# An antibody Fv against a DUF4157 protein from Sorangium cellulosum

The surface covered by this Fv was a mostly helical, arginine-rich patch bordered by loops, on a DUF4157 domain-containing protein from Sorangium cellulosum. The sequence shown may be just one domain of that protein. All structures and binding outcomes here were computed, and none came from a measurement.

Target: MPGRPLFPAEFELATRVFMATLPYPKIFITPLTGLQSRPFTSTVPPLVAGCVPLAYTINVGLNGFIHGMDTVQPATLVHELTHVWQGAHRLISSQYMWESIAHQAMGWIRGTDHYRYVPGQSWSSYNVEQQASIVEDWFARGERTDDPLYRYIRDDIRSLLWFF

Starting Fv: VH: QVQLVQSGAEVKKPGASVKVSCKASGYNLLNAYIHWVRQAPGQGLEWMGETVFFGNYPTYNEKFKGKATMTRDTSTSTAYMELSSLRSEDTAVYYCTISQPADYYLAYWGQGTLVTVSS VL: DIVMTQTPLSLSVTPGQPASISCRSSQSLQYSSGTNYLEWYLQKPGQSPKLLIYKGSNRYSGVPDRFSGSGSGTGFTLKISRVEAEDVGVYYCFQDLQTPYTFGGGTKLEIK

In silico complex, binder last:
């Protein structure tokens, strides 16, 4: 399999944002990529319908695969890890939804209206790409606890423990 | 049955340091936030900062940056706060308290640790 | 920093009578869907603080129903419908919307 686990620095970055809410043993980085070298998240589907994916693959291209996304595109890694979070907590629960996310990465430029949001709405009112953009933006703006976006990390992202 | 048990009272001279411990037991500590709150004699409560039990990612009230260092040891379920370069105005009771994500109120409190700084 | 202002500073109440404590914040404590990031604590003499009310109006487990919280945005009130001797202590409001998280200055409740 061409995938690798998170490097130690990628793992440290992920735990700083998501803490104990990600299925870390099931996360793999690959050298694959979408159109225009755009990273995207895909899954190894479950053997039993209705179960969570067997694994999550974050396809980052050769540069991120070799050198680590923590240095190459750390904010993008956070965005894609949010899709892993959404899968692990059943916000992305169907193969159709995973394919839709992959098709967006294959055919869209980041920053379209699909990714834009107005802060201050309830977490559940945002679509999956808006949610990932919120977490990405909080990270990219310095991971500050006085950032208005921090409430979504503190109250929504971190509230859902992942159990093996 | 959540218990937070703090280390005993300390008497220190100006310029010294002190490390207060807070051992948590009796509940799920994953993703728990450990906060430190100060109360000077006859004064109100003052939030000093927090850290996370899962990883050591402290957030300090700016007033206490450089004075306080917050750490934890997951193997012993213990949080620590070290105060450096102690001055007489650092005399206070220091509380540890715990919150959970989404229920981010300070539900569980340690008994407090009196730190006295006298010449 | 969000400044929390409590009034009154102290309050002397005959047992069985009501009491009311106010807390004002320098900024709205309300975020998405009307959630208010405000708690009320009681510190009895010689004890650690104890949570009474969370998110502006919700009684914490084990808190008597004579305690109630109300308000939203920048103005909040803690009410005790019938004060009892065990209610003596200092009451603090606390905001956890924005770091640094801040307490009000406290309101001392005494029995006449």

Numbering runs sequentially along each chain, without an antibody scheme. Binder residues are marked VH or VL, and unmarked residues belong to the target.

The center of the patch ran from Pro148 to Ser159 and presented Arg151, Arg154 and Arg158. VH reached from there to Leu161 and across to Thr15, Arg16, Met19 and Ala20, while VL extended toward the loops carrying Gly120 and Thr145. Each mutant was built on the incumbent, the best design up to that point, and compared with it.

## VH E50V + VH A102H + VL L97D

What VH E50V + VH A102H + VL L97D produced was far weaker predicted binding. VH Glu50 had only grazed Tyr150, and VH Ala102 had just reached Asp155 and Ser159. VL Leu97 had lain against Arg151 and hydrogen-bonded to it through the main chain.

The mutant could not be placed on the target with confidence, so there were no new contacts to inspect. Histidine may have crowded the helix, or aspartate may have been a poor substitute for a nonpolar contact, but no single mutation could be blamed.

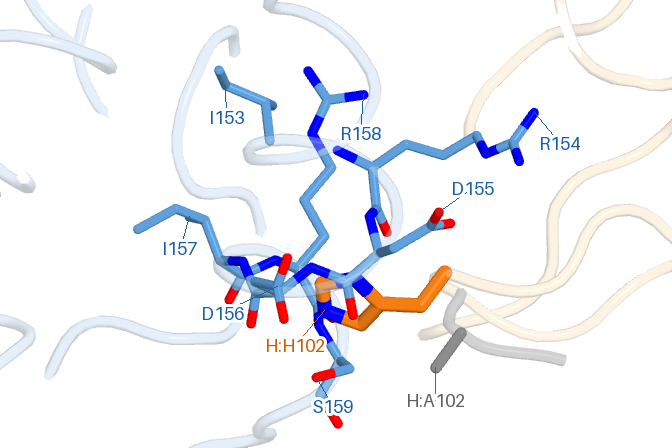
VH A102H, laid onto the earlier design's pose near Arg154, Asp155 and Ser159, with the old side chain gray, the new one orange and target residues blue. Here and below, any dashes link polar atoms that lie close in one sampled model; only those that persist from model to model count as bonds in the text.

## VH Y57N + VL L97D + VL T99R

In the modelled complex, VH Y57N + VL L97D + VL T99R bound much less favorably than the incumbent. VH Tyr57 had covered Thr15 and Arg16 and hydrogen-bonded to Thr15, while VL Thr99 had fitted against Thr145, bonding to its side chain and backbone.

Again no reliable pose emerged. VL L97D was common to this mutant and the previous one, which made it a suspect, though it was never tested alone. An aspartate beside Arg151 sounds attractive, but the leucine may have been using the arginine's flat, partly nonpolar surface.

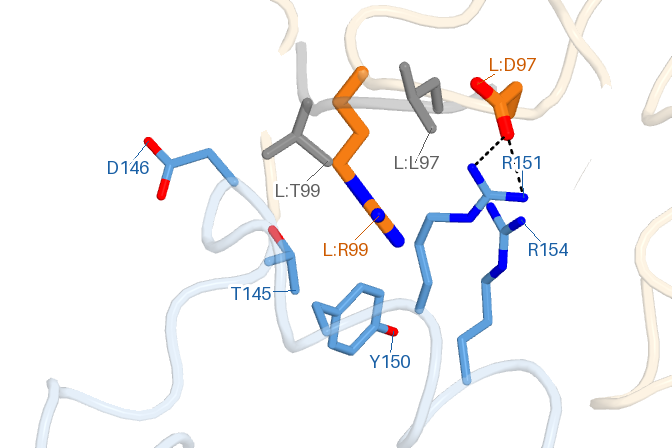
VL T99R and VL L97D near Thr145, Asp146 and Arg151.

## VL S33Q

With VL S33Q applied, predicted binding stayed about flat. The serine in CDR-L1 had hardly reached Ser122, and the longer glutamine rested against it. A flexible polar side chain at the rim probably gains little from such a contact, and the incumbent stayed.

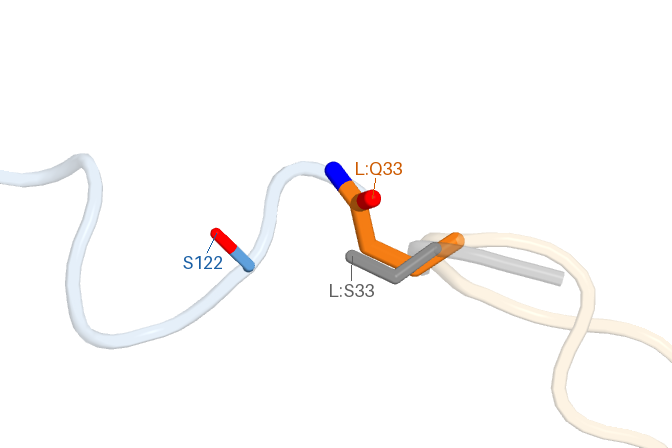
VL S33Q beside Ser122.

## VH Y33L

VH Y33L was classed as strongly affinity-reducing in the prediction. This CDR-H1 tyrosine had set its ring against Arg154 and hydrogen-bonded to Arg158, and with leucine the Fv had no dependable pose.

Here the loss belonged to one mutation. Leucine offers neither an aromatic face nor a hydroxyl, so I inferred that tyrosine's ability to engage neighboring arginines in different ways helped to seat the Fv.

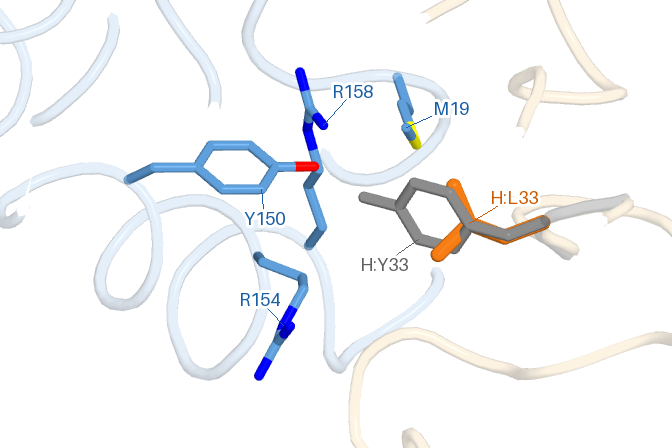
VH Y33L among Met19, Tyr150, Arg154 and Arg158.

## VL Y31L

Against the incumbent, VL Y31L likely tied on binding. The tyrosine had contacted Gly120, Arg151 and Tyr152 and hydrogen-bonded to the Pro148 backbone, whereas leucine kept only Arg151. The main-chain bond from VL Leu97 to Arg151 also disappeared.

New hydrogen bonds may have compensated: VL Ser32 and VL Ser33 bonded to the backbone of Gly120, and VH Tyr33 to that of Arg154. The mutation was not kept, but it showed that a well-connected residue can be replaceable.

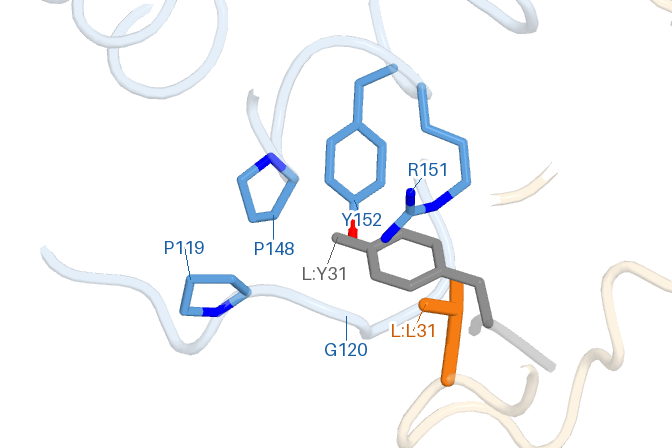
VL Y31L near Gly120, Pro148, Arg151 and Tyr152.

## VL S33G

VL S33G produced tighter predicted binding and became the incumbent. The serine's glancing contact with Ser122 gave way to a backbone-to-backbone hydrogen bond with Gly120, although VL Tyr37 lost its bond to Asp155.

Ser33 of VL had made the same Gly120 bond in the previous mutant without a net gain, so that bond was probably not the whole explanation. Glycine's small size and conformational freedom may have let CDR-L1 settle more comfortably against the target loop.

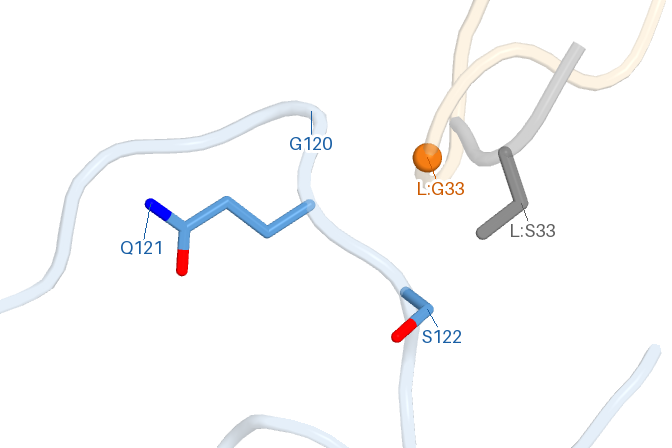
VL S33G beside Gly120, Gln121 and Ser122.

## VH F54M + VL Y31F + VL G33A

When modelled with the target, VH F54M + VL Y31F + VL G33A bound less favorably than the incumbent. VH Met54 covered Thr15, Met19 and Ala20 as the phenylalanine had. VL Phe31 kept the ring contacts but lacked the hydrogen bond that the incumbent's VL Tyr31 now made to the Gly120 backbone. VL Ala33 lost the glycine's main-chain bond and only brushed Gly120 and Ser122.

A looser hold on Gly120 was a plausible cause, though a cost from the methionine could not be excluded.

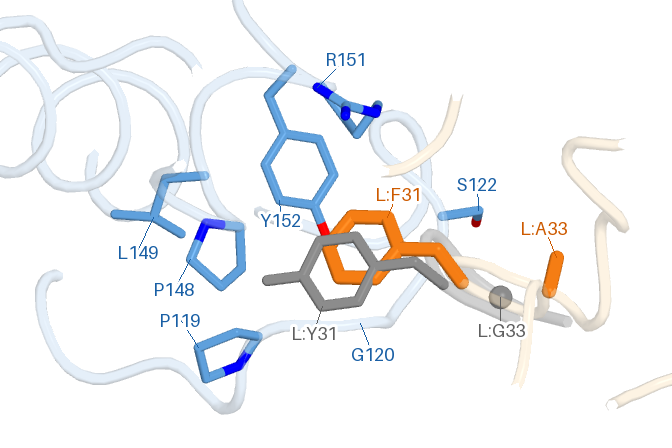
VL Y31F and VL G33A near Gly120, Ser122, Pro148 and Arg151.

## VH V52T

On applying VH V52T, predicted binding went up, and the mutation was carried forward. Valine and threonine both rested on Met19, so the contacts did not explain the gain. Threonine keeps the branched shape while trading a methyl for a hydroxyl, which might suit a partly polar environment in CDR-H2.

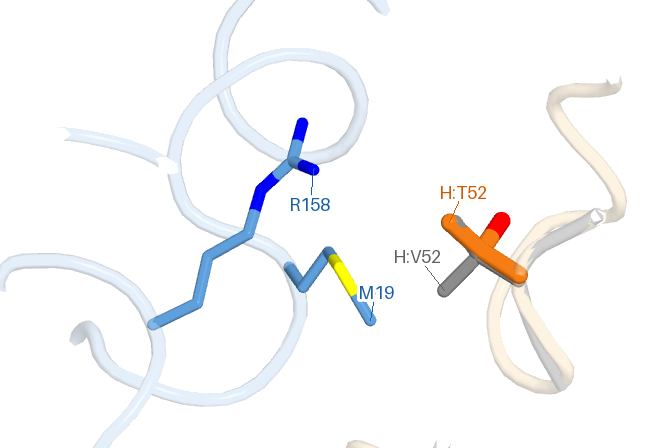
VH V52T near Met19 and Arg158.

## VH Y57F

The calculation classed VH Y57F as roughly affinity-neutral. In the incumbent, the tyrosine no longer hydrogen-bonded to Thr15 and simply lay across Thr15 and Arg16. Phenylalanine did the same, suggesting that the hydroxyl was dispensable. The incumbent was retained.

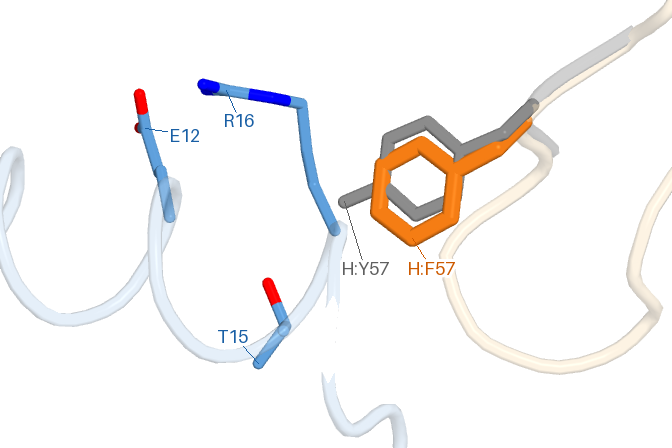
VH Y57F beside Glu12, Thr15 and Arg16.

## VH F54G + VH Y104G + VL L97F

VH F54G + VH Y104G + VL L97F likely lost to the incumbent by a wide margin. VH Gly54 gave up the cover over Thr15, Met19 and Ala20, and VH Gly104 scarcely reached Arg154, where the tyrosine had sat. VL Phe97 still lay on Arg151, but without the main-chain bond.

Further off, VH Tyr57 left Thr15, VH Pro101 left Ser159, and VH Tyr33 exchanged its bond to the Arg154 backbone for one to Tyr150. A new salt bridge from VL Asp96 to Arg154 did not make up the difference. Stripping away the VH rings seemed the likeliest cause, although neither removal was isolated.

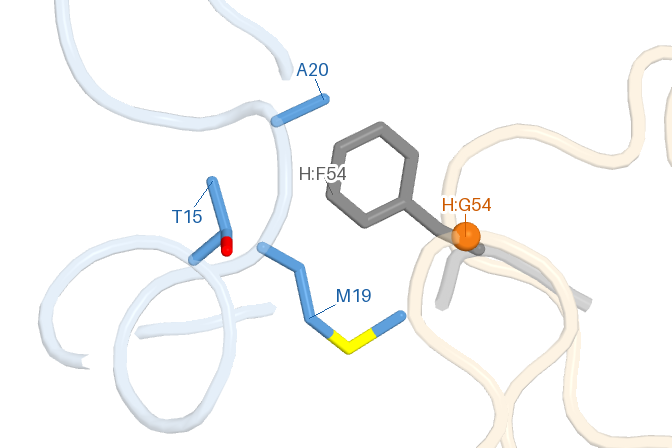
VH F54G near Thr15, Met19 and Ala20.

## VH Y57F + VL L97F + VL Q98L

What came of VH Y57F + VL L97F + VL Q98L was tighter predicted binding, and all three mutations entered the incumbent. VH Phe57 kept the contacts with Thr15 and Arg16. In CDR-L3, VL Phe97 preserved the packing and main-chain bond at Arg151 and also reached Pro148. VL Leu98 gave up the glutamine's hydrogen bond to the Asp146 backbone but lay against both Asp146 and Pro148.

Since VH Y57F had been neutral alone, the gain probably came from the VL pair giving the proline ring nonpolar partners. Their individual shares remained unknown.

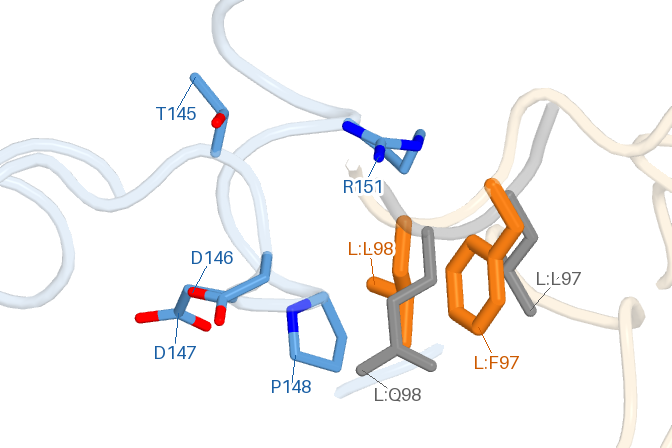
VL Q98L and VL L97F around Asp146, Pro148 and Arg151.

## VL G33S

In the computed complex, the reversion VL G33S bound less favorably than the incumbent. Serine kept the main-chain bond to Gly120 and even added contact with Gln121, but VL Tyr31 lost its hydrogen bond to the Gly120 backbone. This supported the idea that glycine helped by letting the surrounding loop fit, and the glycine stayed.

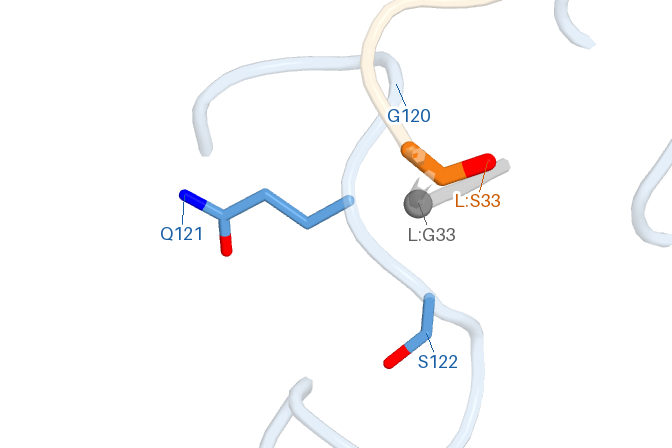
VL G33S beside Gly120, Gln121 and Ser122.

## VH P101K

With VH P101K in place, predicted binding fell sharply. The CDR-H3 proline had nestled against Asp155, Arg158 and Ser159, and the lysine mutant yielded no trustworthy pose. Lysine could in principle pair with Asp155, but it would also bring a long, positive side chain near Arg158 and release the backbone constraint of proline. Either effect could have contributed.

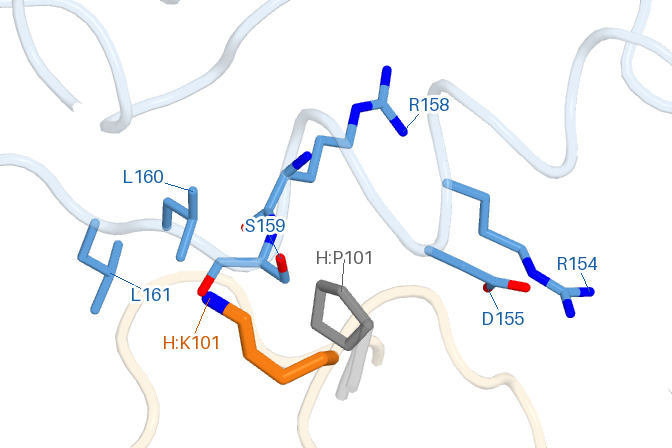
VH P101K, laid onto the earlier design's pose near Asp155, Arg158 and Ser159.

## VL L98Y

VL L98Y fell into the affinity-reducing class in the prediction. Tyrosine contacted Asp146 and Pro148 just as leucine had, but the adjacent VL Thr99 lost its hydrogen bond to the Asp146 backbone. The larger ring may have nudged CDR-L3 out of position without gaining a new partner.

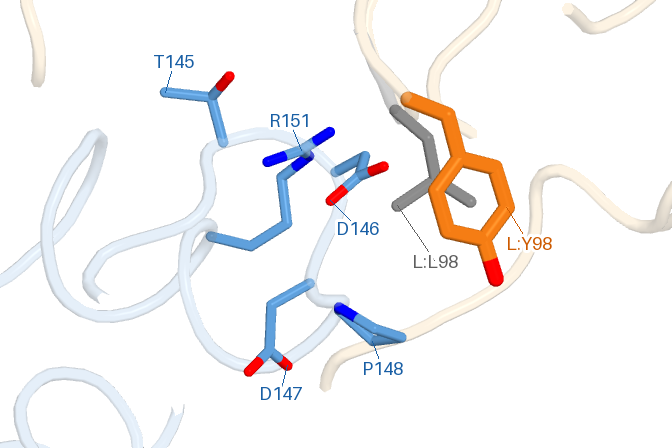
VL L98Y beside Asp146 and Pro148.

## VH Y33F + VH F57P + VL T99N

Against the incumbent, VH Y33F + VH F57P + VL T99N likely lost heavily on binding. VH Phe33 stayed on Arg154 but could not hydrogen-bond to its backbone or to Arg158. VH Pro57 left Thr15 and only skimmed Arg16. VL Asn99 held on to Thr145 but lost the bond to the Asp146 backbone.

A new contact from VH Asn56 to Met19 and a restored bond from VL Tyr37 to Asp155 were not enough. The result fitted a role for the VH Tyr33 hydroxyl, but each mutation had removed something.

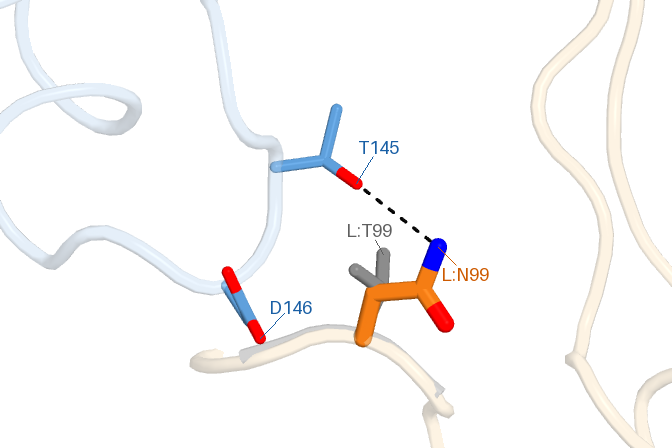
VL T99N beside Thr145 and Asp146.

## The resulting Fv

The best design overall was the one reached with VH Y57F + VL L97F + VL Q98L, which also carried VL S33G and VH V52T. It was predicted to bind far better than the starting Fv, with a confidently modelled interface, even though VL Lys55 sat close to the like-charged Arg154.

Final Fv: VH: QVQLVQSGAEVKKPGASVKVSCKASGYNLLNAYIHWVRQAPGQGLEWMGETTFFGNFPTYNEKFKGKATMTRDTSTSTAYMELSSLRSEDTAVYYCTISQPADYYLAYWGQGTLVTVSS VL: DIVMTQTPLSLSVTPGQPASISCRSSQSLQYSGGTNYLEWYLQKPGQSPKLLIYKGSNRYSGVPDRFSGSGSGTGFTLKISRVEAEDVGVYYCFQDFLTPYTFGGGTKLEIK

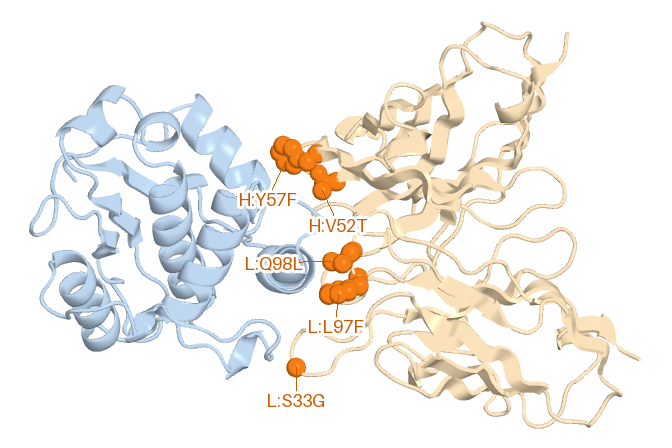
The whole final complex, with the target pale blue, the binder pale orange and side chains that differ from the start as orange spheres.

## What this target wanted from a binder

At the central helix, the predictions favored tyrosine at VH 33 for Arg154 and Arg158, and proline at VH 101 against Asp155, Arg158 and Ser159. Leucine at the first and lysine at the second were the clearest things to avoid. Rings at VH 54, 57 and 104 also appeared worth keeping, though their removal was tested only in combinations. VH 57 did not need a hydroxyl, and threonine was preferred to valine at VH 52.

On the VL side, the predictions favored Phe97 and Leu98 together as nonpolar cover for Pro148, with Thr99 bonding to Thr145 and Asp146. Tyrosine suited VL 98 less well than leucine. At the Gly120 loop they favored glycine at VL 33, accompanied by VL Tyr31, although leucine had been tolerated at VL 31 in the starting Fv.

Every mutant that introduced an aspartate, arginine or lysine fared far worse in the predictions, though only the lysine was tested alone. On this charged surface, the favored design relied on close-fitting rings, compact side chains and hydrogen bonds to the target's backbone.